Side-chain changes in an antibody Fv against a DUF3347 domain-containing protein

Target, a DUF3347 domain-containing protein from Cyclobacteriaceae: MKKLFILAAFVFGAFFFQEVKAQIPSIPKMDLQTQVLGALNTFDGLGLSADHESKLKANNQSFTDDIFKVLNSSATDAVKKNQFLDLKKTRQNFLMGLLGQQLLGNYNKSVTNLIKPFKKQLGLAALAF

Starting Fv: VH: QITLKESGPTLVKPTQTLTLTCTVSGFSLTSSDVNWIRQPPGKALEWLGVISPFGYTLYNAAFMSRLTITKDNSKNQVVLTMNNMDPVDTATYYCARDVFNGKSYYIAFWGQGTLVTVSS VL: DIQMTQSPSSLSASVGDRVTITCKASQDVNGDVAWYQQKPGKAPKLLIYDASNRHTGVPDRFSGSGYGTDFTFTISSLQPEDIATYFCQQDYGFEDTFGQGTKLEIK

Predicted structure:
């Protein structure tokens, strides 16, 4: 019995791992912009006031719209890079004024973790986060 | 059977533009991203950039002024263009497919690589 | 961006030895570290993902651990075919970065 359990566990581990051919769920069911906005609007565990949530949601909508306007524009990659860096600067200044340093740090870490499934699909827009 | 294969010139002169093509098989470019990674002889791997299923690109900041990654989904081809080549850009160039497992990305599928030498 | 610093840069060990390689990230990367083996003239081969999970077909003697900034890769009993350079890689940031590599030689 002991030898059989060890062998079965080893074999199961190998088979289970080898079946991973398409691990990542398809994103196309919702557009990428909607999924990014959803991640930015996730405030669980942050302790935001209703006023702060309202202001943050408004900024998140504007920021997401501006990101995808740049991303889908006909500008060169060099121009898009500068536009995304400017969007980051403007947003981080707003967030610092709204949240303060510690809460901003917590929010930015939460956002980084939540957009990880999409990060490679964001392309140059990743510079704005 | 997932495969990636790099093709293009193996010798480039300084200041010239390098163009490498990655031909993929066994997966769709509309569902997976493709990375370009290089390795100078005897040195570390350097990630150059990625193109997403939607055609969006992200580049290593150190190279982004000289890099362009494009693709043709119907031809199963991803193209790296690198301007103003210099002898320090001599490296083996790889294209590679990563996988996201719900927690992290990891690069499980690599092309065989192609050595590009930059010299007069 | 996020720097990955490997230690040691090279080491020499005998068949059967336990080998340990470390990697330090310049900031918290959660558990988002992979380890690769690269034999001379070949493309890298994924061994470990998510800091501790063996990739398909990787022998039990290869293992990894760590979270945050400090990561360890171990070969429990070195085999002759394990001659290679080993790299860590972080996937937490938007840019992937690799450690500088550890060249493993067998006495």

Residues are numbered sequentially along each chain; those marked VH or VL belong to the antibody, and all others to the target. The site centred on a mostly helical stretch from T112 to F129. Its lysines K116, K119 and K120 paired with acidic antibody residues, while VL F94 lay against I115, K119, A126 and F129, and VH Y56 reached L32, L71 and N72. All structures and binding effects described here were computed, not measured. Each variant was made from and compared with the template, the best design up to that point.

Variant 1 combined F to Q at VH position 100 with F to L at VL position 94, and predicted affinity was about the same. VH Q100 still lay against P117 and added a hydrogen bond to its backbone. In a shifted pose, VL L94 kept A126 and reached L127 but left I115, K119 and F129. Gains and losses may have cancelled, and neither change was kept.

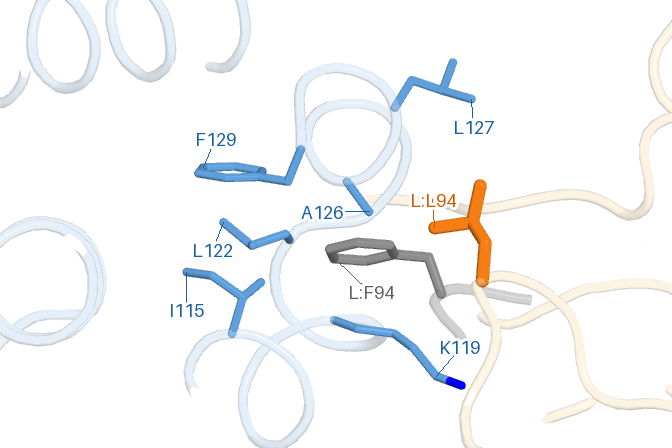
F to L at VL position 94, with the old side chain gray, the new one orange, and target I115, K119, A126, L127 and F129 blue. Here and below, any dashes link polar atoms that lie close in one sampled model; a bond that most other predictions lack is treated as absent in the text.

Variant 2, D to E at VH position 33 with Y to N at VH position 59, was predicted to strengthen binding. VH D33 had only grazed K120, whereas the longer glutamate rested against it. VH N59 gave up the tyrosine's hydrogen bond to D77, while VH L58 gained contact with L124 and VH F100 with K116. Bringing an acid closer to a lysine plausibly helped, although the changes were not separated. This became the template.

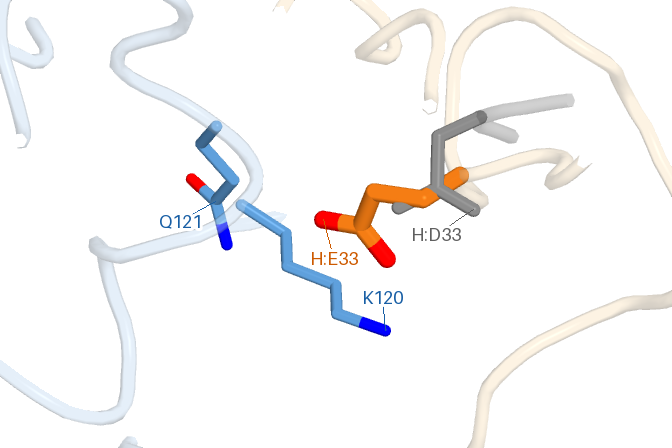
D to E at VH position 33, beside target K120 and Q121.

Variant 3 changed T to V at VH position 57, and predicted affinity rose. The backbone hydrogen bond to L124 persisted, but the pose shifted: VH E33 now hydrogen-bonded to Q121, the VL Y92 backbone bonded to K119, and VL F94 met L122. Valine replaces threonine's hydroxyl with a methyl group, which may have acted indirectly by reseating the loops. The change was carried forward.

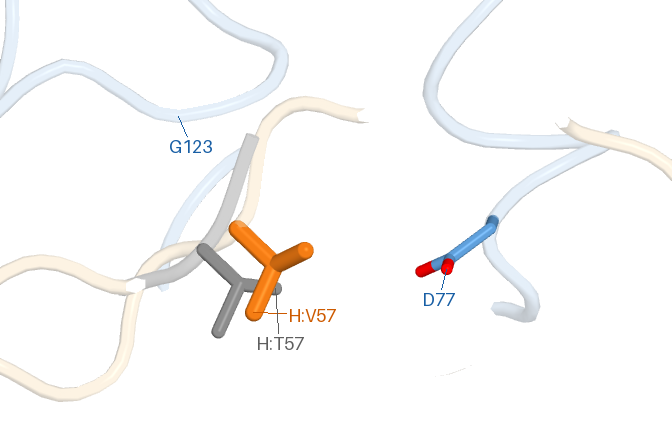
T to V at VH position 57, with target D77 and G123.

In variant 4, D to G at VL position 96 had an essentially neutral predicted effect. The salt bridge to K120 disappeared, and VH M64 gained contact with K81. Other acids around K120, including VH E33, may have made this bridge dispensable. The template was retained.

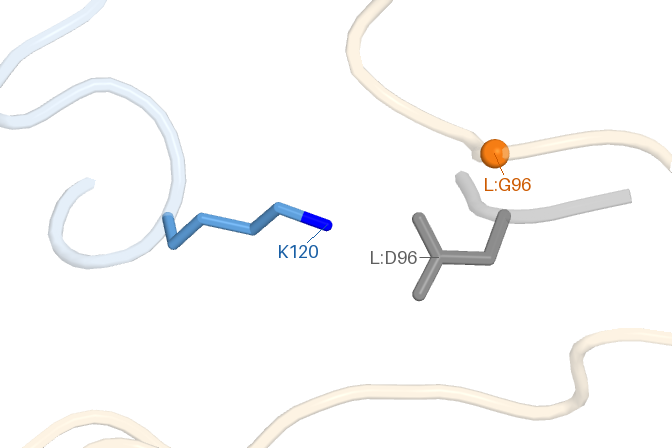
D to G at VL position 96, with target K120.

Variant 5, G to Y at VH position 102, was predicted to weaken binding greatly. The glycine had made no lasting target contact, and the tyrosine merely brushed L7. Elsewhere, VL Y92 lost its backbone bond to K119 and VL F94 left L122, although K120 gained partners. Glycine may permit a CDR-H3 conformation that larger residues disturb.

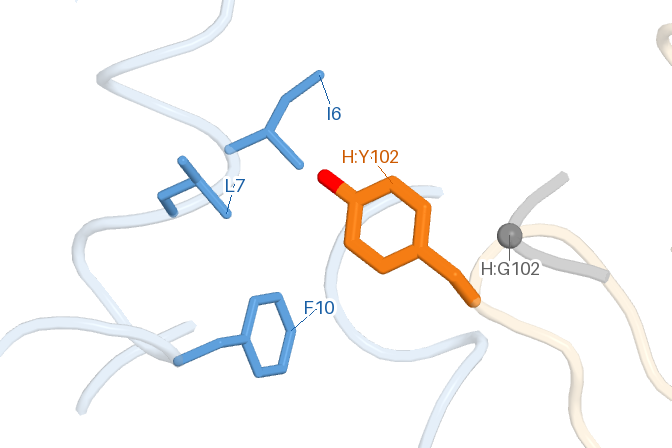
G to Y at VH position 102, with target I6, L7 and F10.

Variant 6 paired N to S at VL position 30 with D to E at VL position 91, leaving predicted affinity about level. VL position 30 remained peripheral, skimming K116. VL E91 kept the backbone bond to K119 and the salt bridge to K120 but not the bridge to K119, suggesting some latitude in charge pairing. Neither change was adopted.

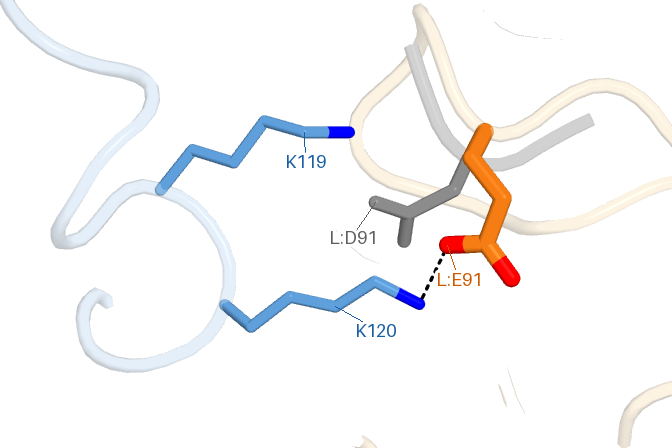
D to E at VL position 91, beside target K119 and K120.

For variant 7, Y to L at VH position 105 with G to E at VL position 93, the predicted effect was strongly negative. In the template, VH Y105 hydrogen-bonded to the P117 backbone and lay along K119 and K120, while the VL G93 backbone bonded to K119. The variant could not be placed reliably on the target. Loss of the tyrosine's ring and hydroxyl, crowding by the glutamate, or both could have been responsible.

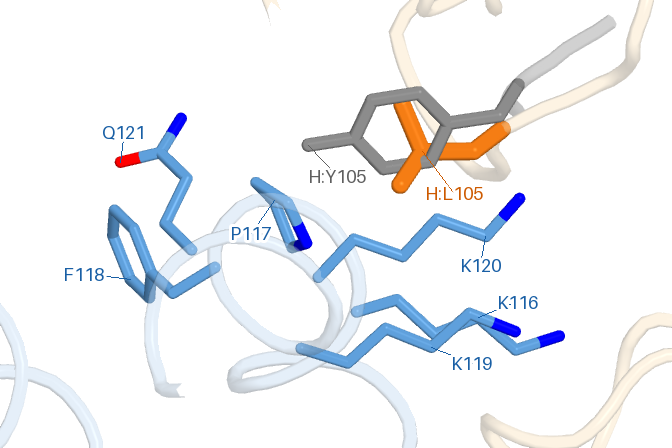
Y to L at VH position 105, with target residues K116 through Q121.

Variant 8 carried G to R at VH position 102 and D to I at VL position 91, and predicted affinity fell sharply. Like the glycine, VH R102 found no stable partner. VL I91 kept the backbone bond to K119 but could not form salt bridges with K119 and K120. The pose moved, and VH E33 lost its bond to Q121. Variant 5 made the glycine replacement a plausible cause, though a branched, nonpolar residue beside the lysines may also have contributed.

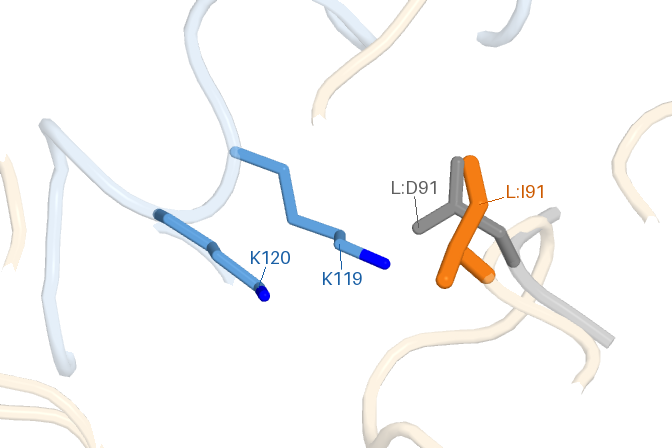
D to I at VL position 91, beside target K119 and K120.

Variant 9, E to I at VH position 33, was predicted to weaken binding. Isoleucine still touched K120 but lost the packing and hydrogen bond with Q121, and VH F54 drew away from P28 and Q121 as the pose shifted. This suggested that the position needed a polar tip as well as bulk.

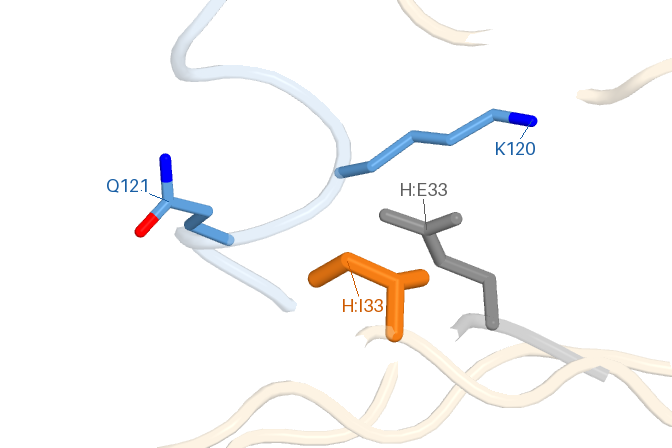
E to I at VH position 33, beside target K120 and Q121.

In variant 10, V to L at VH position 57 had a negative predicted effect. The backbone bond to L124 again survived, but the Fv moved. Despite new contacts with K116 and K120, VH Y56 left L32, VL F94 left L122, and VL Y92 lost its bond to K119. Valine's advantage over both threonine and leucine suggested a preference for a compact, nonpolar side chain.

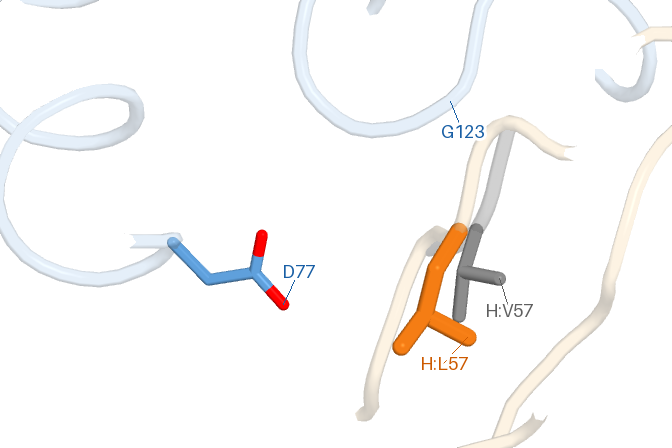
V to L at VH position 57, with target D77 and G123.

Variant 11 changed Y to N at VH position 56, and predicted affinity fell steeply. The tyrosine had covered L32 and L71 and hydrogen-bonded to N72. Asparagine retained only L71 and bonded to the Q121 backbone instead, while VH L58 lost L124. The short amide apparently could not replace a ring that spanned the leucines and delivered a polar group to N72.

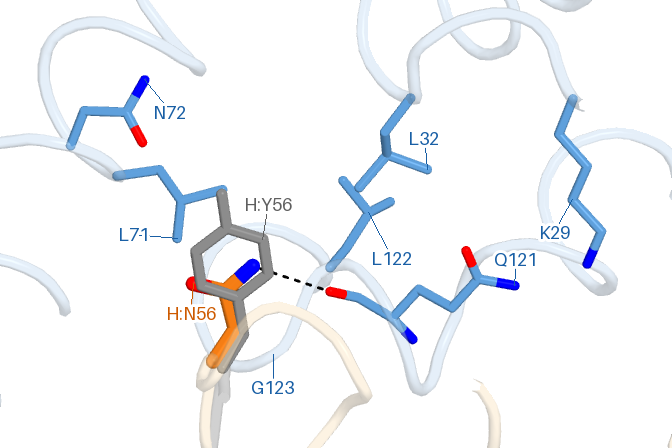
Y to N at VH position 56, with target L32, L71, N72 and Q121.

Variant 12 joined S to F at VH position 52 with D to S at VL position 91, and was predicted to weaken binding severely. VH S52 had sat against Q121, and VL D91 had paired with K119 and K120. No dependable pose emerged, so the new contacts were unknown. A phenyl ring may have been too large for the space beside Q121, but this variant did not isolate that change.

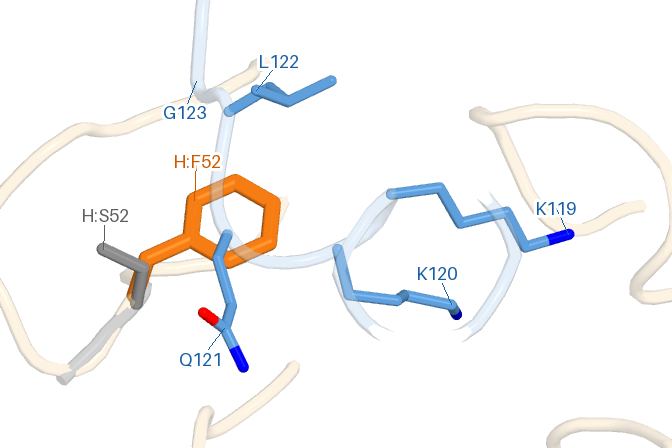
S to F at VH position 52, with the variant laid onto the template's pose beside target K119 through G123.

With variant 13, V to T at VH position 57 and Y to D at VH position 105, came a large fall in predicted affinity. VH T57 kept the backbone bond to L124 but reversed the favorable change of variant 3. In a shifted pose, VH D105 formed a salt bridge with K3 in place of the tyrosine's contacts with P117, K119 and K120. Both changes may have been costly, and the added charge did not compensate.

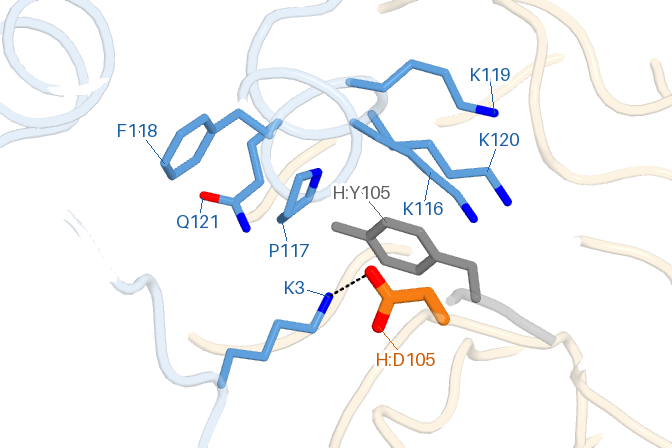
Y to D at VH position 105, with target K3 and K116 through Q121.

Variant 14 combined F to Y at VH position 100 with D to S at VL position 91, and the predicted effect was positive. VH Y100 lay against K116 and P117, as the phenylalanine had. VL S91 kept the backbone bond to K119 without the salt bridges, so a charge there appeared unnecessary. VH Y105 gained contact with K116 and VH M64 with K81, while VH F54 left P28. These contacts did not clearly explain the gain or assign it to either change. Both were kept.

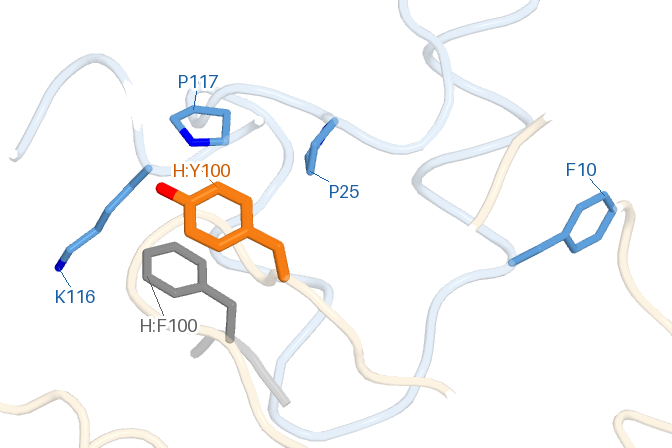
F to Y at VH position 100, with target F10, P25, K116 and P117.

Variant 14 was the best design overall, with predicted affinity far above that of the starting Fv. It carried VH E33, VH V57, VH N59, VH Y100 and VL S91.

Final Fv: VH: QITLKESGPTLVKPTQTLTLTCTVSGFSLTSSEVNWIRQPPGKALEWLGVISPFGYVLNNAAFMSRLTITKDNSKNQVVLTMNNMDPVDTATYYCARDVYNGKSYYIAFWGQGTLVTVSS VL: DIQMTQSPSSLSASVGDRVTITCKASQDVNGDVAWYQQKPGKAPKLLIYDASNRHTGVPDRFSGSGYGTDFTFTISSLQPEDIATYFCQQSYGFEDTFGQGTKLEIK

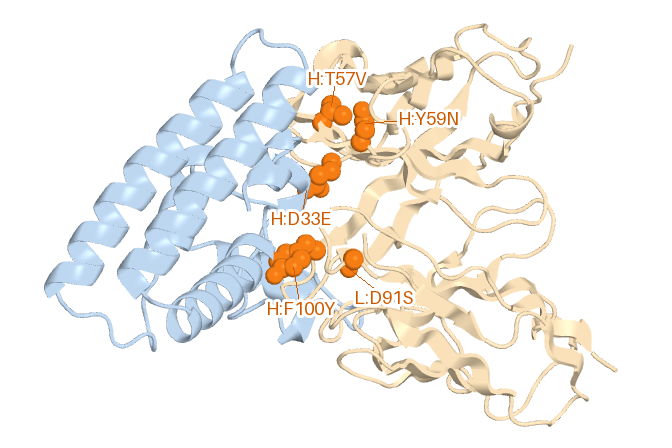
The final complex, with the target pale blue, the Fv pale orange, and side chains that differ from the start as orange spheres.

Overall, the predictions favored a binder that met the lysine-rich stretch from K116 to Q121 with aromatic rings and hydrogen bonds as well as charge. VH Y100 and VH Y105 covered P117 and the neighboring lysines, VH E33 reached K120 and Q121, and the backbone of VL positions 91 to 93 held K119. VH Y56 and VL F94 covered nonpolar patches, and valine was preferred at VH position 57. VL D32 and VL D96 supplied salt bridges, although the acids at VL positions 91 and 96 each appeared dispensable. The predictions argued against replacing VH G102 with a large residue, shortening VH Y56, making VH E33 nonpolar or enlarging VH V57. Less directly, since these changes came in pairs, they also favored keeping VH Y105 and leaving VH S52 and VL G93 small.